Editing a minibinder against a Sphingomonas phage tail assembly protein

The target was a phage tail assembly protein from Sphingomonas, or possibly one domain of it. The site was largely helical, formed mainly by the C-terminal part of the chain, with a few earlier residues alongside. All structures and binding outcomes here were predicted by computation, and none was measured experimentally.

Target sequence: MTDQIPTNQATNLSTRQITLDGPVMHGDTVLIEAGQKVTIRKPGSGELRGLTLSALNQLDVLSLEILLPRITSPQILKGASMDVADLMQFGGEVMDFLLPSAAKAAIRSAFPTE

The starting binder, 86 residues long: SEEKVKEIGKELVELLRDFAKKDPDSISEEEIQELANELLRKLKKVGFDKALLRYFIFRIIRVARKFLNSELVNKLAEELLKVANQ

Predicted complex (target, then binder):
Amino acid sequence: MTDQIPTNQATNLSTRQITLDGPVMHGDTVLIEAGQKVTIRKPGSGELRGLTLSALNQLDVLSLEILLPRITSPQILKGASMDVADLMQFGGEVMDFLLPSAAKAAIRSAFPTE
Amino acid sequence: SEEKVKEIGKELVELLRDFAKKDPDSISEEEIQELANELLRKLKKVGFDKALLRYFIFRIIRVARKFLNSELVNKLAEELLKVANQ
């Protein structure tokens, strides 16, 4: 048994993993199967080119459609569709990357680790 | 205040936990809408701007995944997003 700290993923502030509830579709084609994990990373300024933080904070579908291909692995292609809950997972991690820690502090304390 | 946010967070978790006691095969669309409305009503008491409200909703959905199946979580997320974007 390893004695590693269970917060190992929490210390990797530049990436997150999301387990898909439904498939990511591109047209009629399954791009990524339901239940698969998708890694999303913190965007840099280059990946935010052409986007506004205001639109991303509003979970603007067009803005996320542009951003996600730049920061996901497996790559979520532009024009792909997914369940709303999955979109909210990706949009939520983007918000978590981009919102100031002070603005989030009270909300994080409302939902402590399990 | 931070204490108000923590108290509301506990109430939201209890609402989700209580809702999860229902038979998932018997849950109607109306019941999901009622849950979403109650969650949002409690959230609006905090007075967050829209960006923080959406972030709080994100956190609620993460908690909901622990109690509800993915179909119910998807329907709840749809309702919460619809109202939050108004």

Each step edited the current lead, the best binder up to that point, and was compared with it.

1. Arg59→Ser, in helix 3 of the binder, was predicted to bind more weakly. The arginine had lain against the target's Ile107, Arg108 and Phe111, whereas serine reached only Phe111. Removing a positive charge from beside Arg108 might have been expected to help, but the packing of the long side chain apparently mattered more. Arg59 stayed.

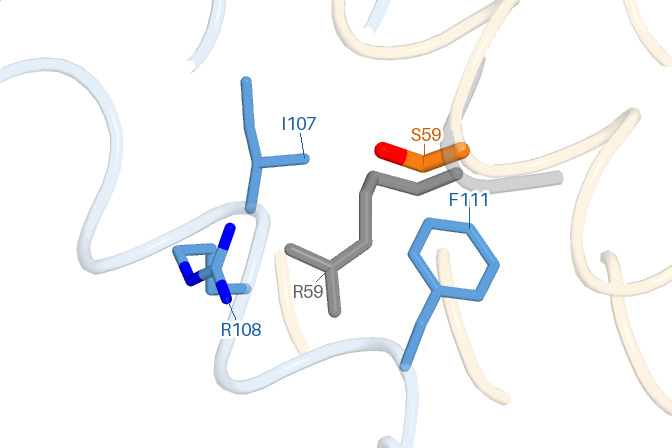
Arg59→Ser beside the target's Ile107, Arg108 and Phe111, with the old side chain in gray, the new one in orange and target residues in blue. Each close-up shows one of several predicted models, with close polar atoms joined by dashes; the text follows the consensus of the predictions, so the two can differ.

2. Val63→Ala, a turn further along helix 3, left predicted binding about the same. Both side chains touched the target's Phe111, so valine's extra methyl groups seemed to add little. The edit was not kept.

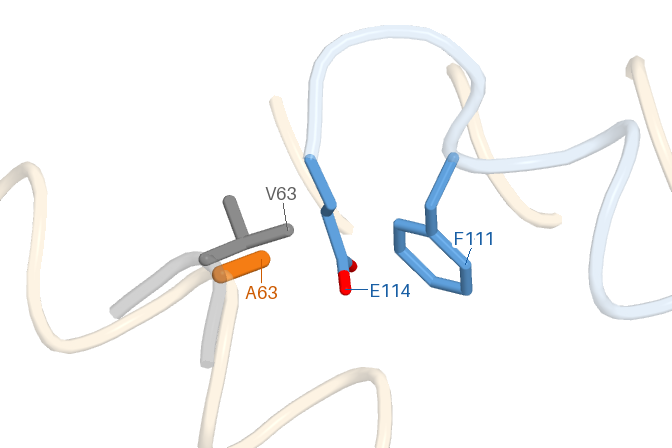
Val63→Ala with the target's Phe111 and Glu114.

3. Ala77→Gly, in helix 4, made no real difference to the prediction. Alanine had rested on the target's Ala85, while glycine only grazed Met88. That small contact appeared dispensable, but the starting design remained the current lead.

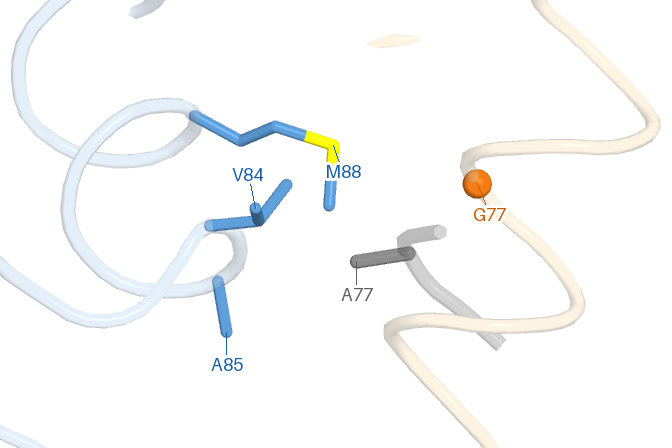
Ala77→Gly with the target's Val84, Ala85 and Met88.

4. With Glu2→Ala, at the start of helix 1, the binder was about as likely to bind, by the model. Contact with the target's Ala106 became marginal, and the binder's Arg65 lost a hydrogen bond to the backbone of target Ala85. Neither loss showed in the outcome, and the edit was set aside.

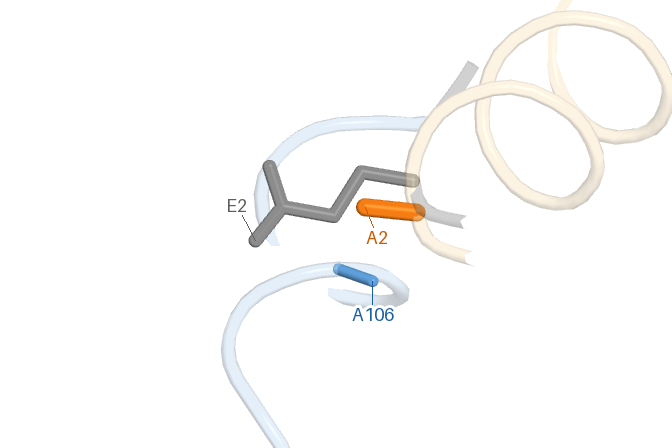
Glu2→Ala next to the target's Ala106.

5. Ala51→Ser, early in helix 3, was predicted to bind much as before. Either residue only brushed the target's Asn57 and Met95, and the added hydroxyl found no hydrogen-bond partner on the target. Alanine was retained.

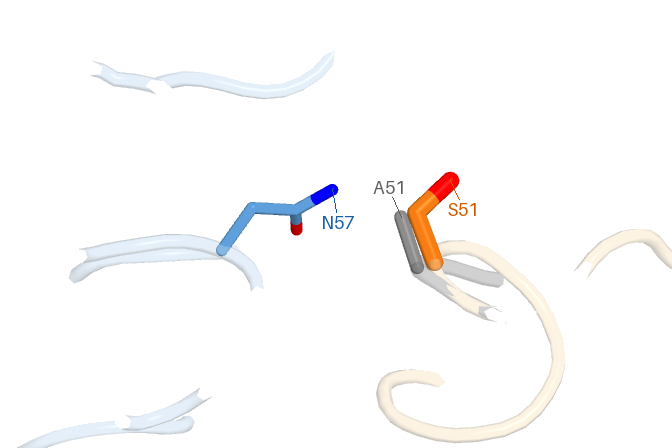
Ala51→Ser near the target's Asn57.

6. Phe67→Lys, at the far end of helix 3, also left the prediction essentially unchanged. Neither side chain made a lasting contact with the target, which probably explained why so drastic a chemical change passed unnoticed. It was not carried forward.

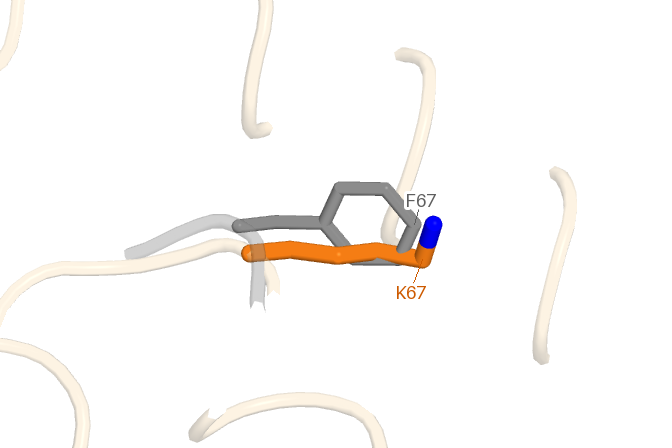
Phe67→Lys, with no target residue close enough to be drawn.

7. Phe56→Leu, in helix 3, was predicted to bind worse. Leucine still met the target's Ile107 and Phe111, but the binder's Glu2 and Val5 came off target Ala106, and its loop residue Phe48 came off Ile107. The phenyl ring may have filled this hydrophobic patch in a way that also seated its neighbors. Phe56 stayed.

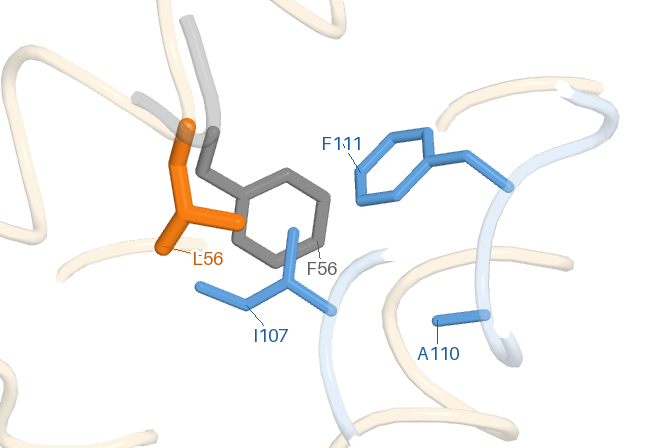
Phe56→Leu against the target's Ile107, Ala110 and Phe111.

8. Arg59→Tyr/Asn85→Gly, in helices 3 and 4, produced no clear shift in predicted binding. Tyrosine covered the target's Ile107, Arg108 and Phe111 as arginine had, without the like charge, while glycine gave up a faint contact with target Gln58. Set beside the serine of step 1, this suggested that reach counted for more than charge at binder position 59, although the second edit clouded the comparison. Neither was adopted.

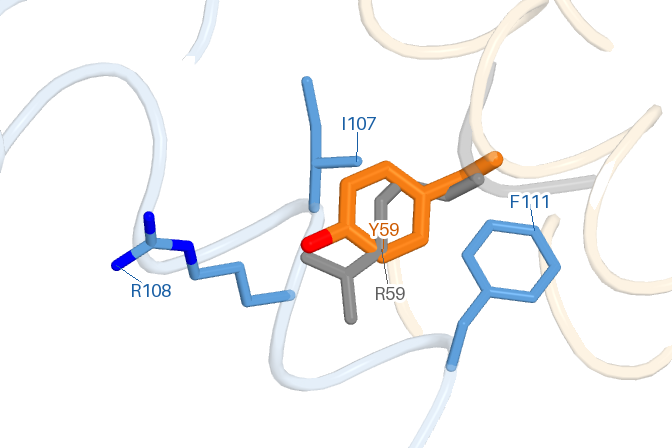
Arg59→Tyr with the target's Ile107, Arg108 and Phe111.

9. Lys66→Arg, late in helix 3, was neutral by the model. Lysine had lain against the target's terminal Glu114, and arginine instead hydrogen-bonded to the backbone of Thr113. One contact seemed simply to replace the other, and the current lead stood.

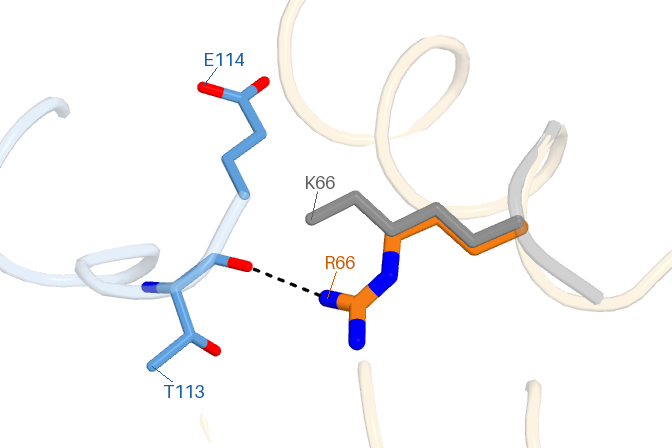
Lys66→Arg beside the target's Thr113 and Glu114.

10. Arg54→Asn, in helix 3, was predicted to bind more tightly. Arginine had leaned on the target's Gln58 and Met95. Asparagine kept the Met95 contact and added a hydrogen bond to the backbone of target Asn57, which a short amide may have been better placed to make. Elsewhere, the binder's Lys50 reached target Gln58, its Glu2 bonded to Ser109, and its Ile61 met Met88, though that last contact had also appeared in designs that fared worse. This became the current lead.

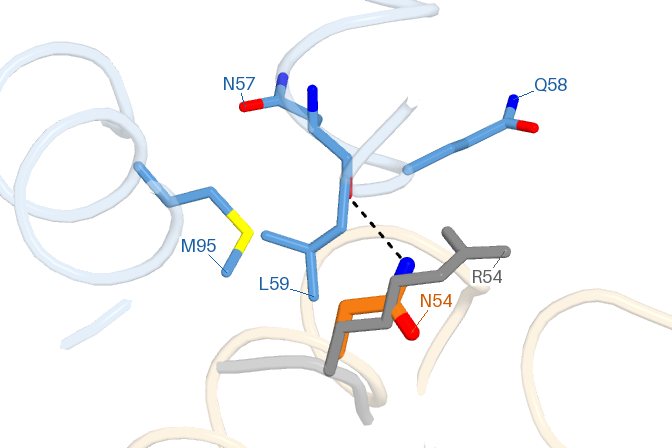
Arg54→Asn among the target's Asn57, Gln58, Leu59 and Met95.

11. Phe58→Ala, in the middle of helix 3, made the design more likely to bind, by the model. The ring had sat on the target's Gly92, and with alanine there the binder's backbone hydrogen-bonded to target Gln89. The binder's Arg59 gained a salt bridge to target Asp96, its Ile61 moved from Met88 to Ala85, and its Arg65 also packed against Ala85. A glycine leaves a helix surface open to close approach, and the bulky ring had plausibly held the two helices apart. The edit was carried forward.

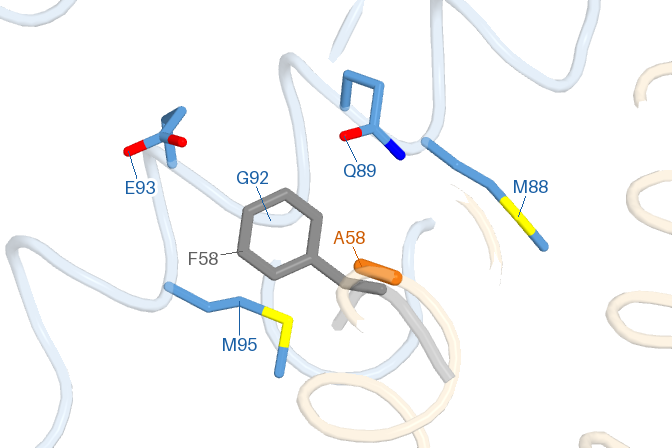
Phe58→Ala facing the target's Met88, Gln89, Gly92, Glu93 and Met95.

12. Asn74→Met, in helix 4, was predicted to bind far more weakly. In the current lead, asparagine touched the target's Asp83 and hydrogen-bonded to the backbone of Val84 and Ala85. Methionine kept only the Asp83 contact, while the binder's Ile61 and Arg65 slipped off Ala85 and its Ile57 off Met88. Backbone NH groups at the start of a helix need acceptors, so the amide was probably capping this target helix, a job methionine is poorly suited to. Asn74 stayed.

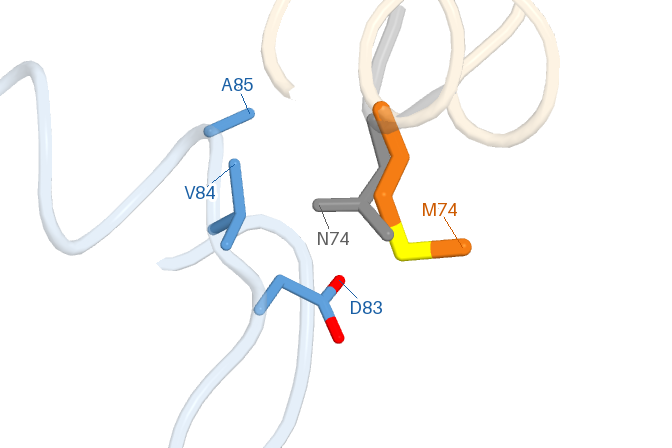
Asn74→Met at the target's Asp83, Val84 and Ala85.

13. Val13→Arg, in helix 1, was predicted to bind better. Arginine packed against the target's Phe111 as valine had, and the binder's Leu12 joined it there. The binder's Arg59 exchanged its salt bridge with target Asp96 for a hydrogen bond to the Phe111 backbone, while contacts with target Met88 were reshuffled. The gain may have come from a closer hold on the target's C-terminal tail, with arginine's aliphatic stem standing in for valine. This design took over as the current lead.

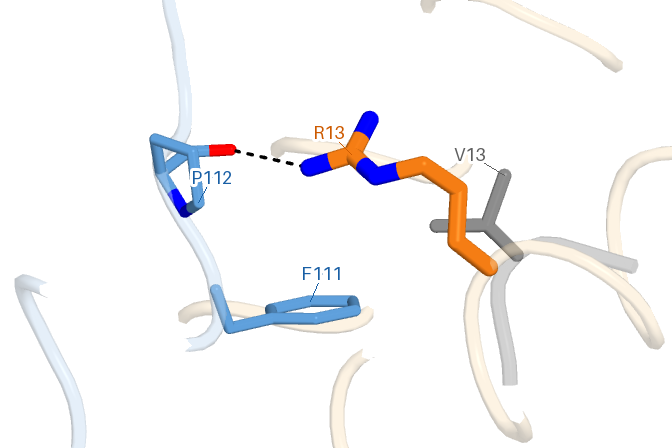
Val13→Arg with the target's Phe111 and Pro112.

14. Tyr55→Gln, in helix 3, left the binder far less likely to bind, by the model. Tyrosine had nestled among the target's Met95, Asp96, Leu99, Lys104, Ile107 and Arg108, hydrogen-bonding to Asp96. Glutamine bonded to the Gly92 backbone instead and no longer reached Lys104 or Arg108. The binder's Val5 and Phe48 also left target Ile107, and its Leu12 left Phe111. The pocket seemed to need both a ring for its greasy walls and a hydroxyl for its aspartate, and the edit was rejected.

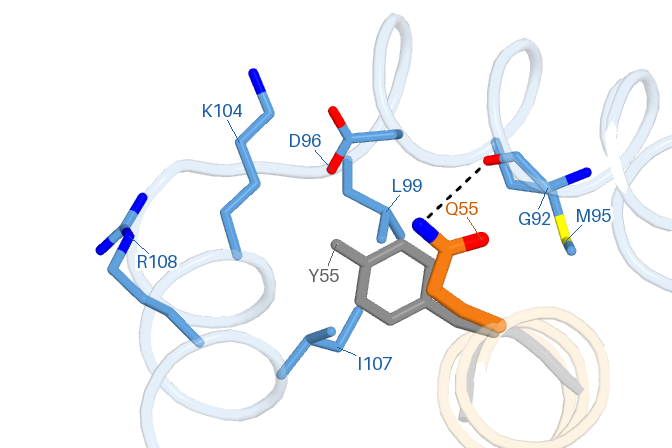
Tyr55→Gln among the target's Gly92, Met95, Asp96, Leu99, Lys104, Ile107 and Arg108.

15. For Val5→Thr/Lys50→Thr, in helices 1 and 3, the model predicted tighter binding. Thr5, much like valine in shape, kept the contacts with the target's Ala106 and Ile107. Thr50, like the lysine before it, only skimmed the target near Asn57. The binder's Asn54 gained packing on target Gln58, while its Ile61 lost Met88 and its Leu81 lost Val84. These shifts did not readily explain the improvement, and neither edit could be credited alone. Both went into the current lead.

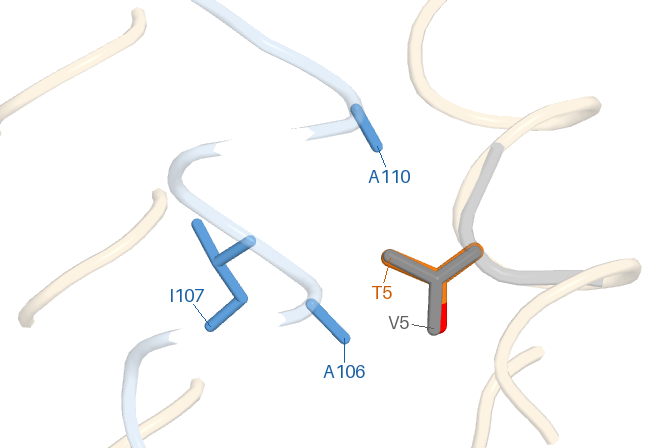
Val5→Thr with the target's Ala106, Ile107 and Ala110.

16. Arg59→Asn, in helix 3, was predicted to weaken binding. By now the arginine lay along the target's Arg108 and Thr113 and hydrogen-bonded to the Phe111 backbone, whereas asparagine merely touched Phe111. The binder's Leu12 lost that ring too, its Arg13 moved a hydrogen bond from the backbone of target Pro112 to that of Ala110, and its Arg62 lost a salt bridge to Glu93. As with serine, the side chain was probably too short, and arginine was kept.

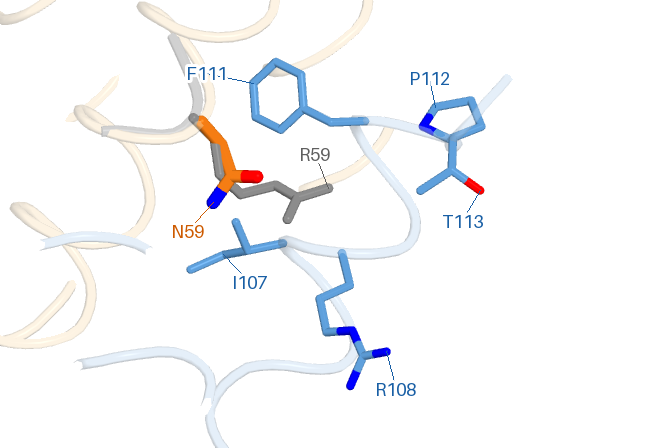
Arg59→Asn with the target's Ile107, Arg108, Phe111, Pro112 and Thr113.

17. Phe56→Tyr/Ile61→Ser, both in helix 3, was predicted to bind much worse. Tyrosine kept the target's Ile107 and Phe111 and added Ala110, while serine scarcely reached Ala85, where isoleucine had packed. The binder's Thr5 lost target Ile107, its Asn54 lost Gln58, and its Arg13 again shifted from Pro112 to Ala110. A hydroxyl forced into a hydrophobic patch, the loss of isoleucine's bulk, or both could have been responsible. Neither edit was kept.

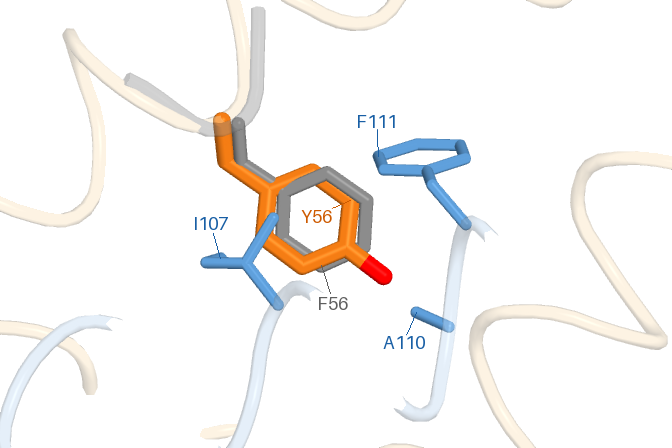
Phe56→Tyr against the target's Ile107, Ala110 and Phe111.

The best design overall came from step 15 and carried Val5→Thr/Val13→Arg/Lys50→Thr/Arg54→Asn/Phe58→Ala. It was predicted to bind far better than the starting binder, and its interface was modelled with confidence.

Final sequence: SEEKTKEIGKELRELLRDFAKKDPDSISEEEIQELANELLRKLKKVGFDTALLNYFIARIIRVARKFLNSELVNKLAEELLKVANQ

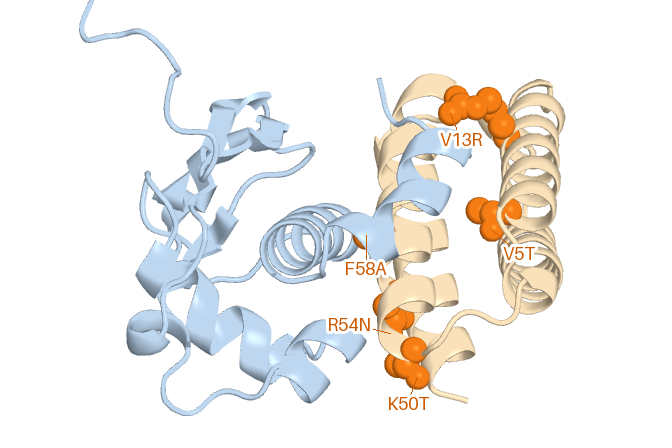
The final complex, with the target in pale blue, the binder in pale orange and the side chains that differ from the start as orange spheres.

The predictions favored a binder built around helix 3, with Tyr55 in the target's pocket between Met95 and Arg108 and Phe56 on the hydrophobic patch of Ile107 and Phe111. In helix 4 they favored Asn74, whose amide met the target backbone at Val84 and Ala85. They preferred a small residue at binder position 58, opposite target Gly92, and a short amide at 54, by the backbone of target Asn57. Long side chains suited binder positions 59 and 13, where arginines held the target's tail around Phe111 and Pro112. The binder's Arg62 and Arg65 formed salt bridges with target Glu93 and with Asp21 and Asp86, respectively, but were never edited. Binder positions 2, 51, 63, 66, 67 and 77 tolerated the substitutions tried. By the model, the things to avoid were bulk at 58, a short side chain at 59, loss of the ring at 55 or 56, a nonpolar residue at 74, and the pairing of Tyr56 with Ser61.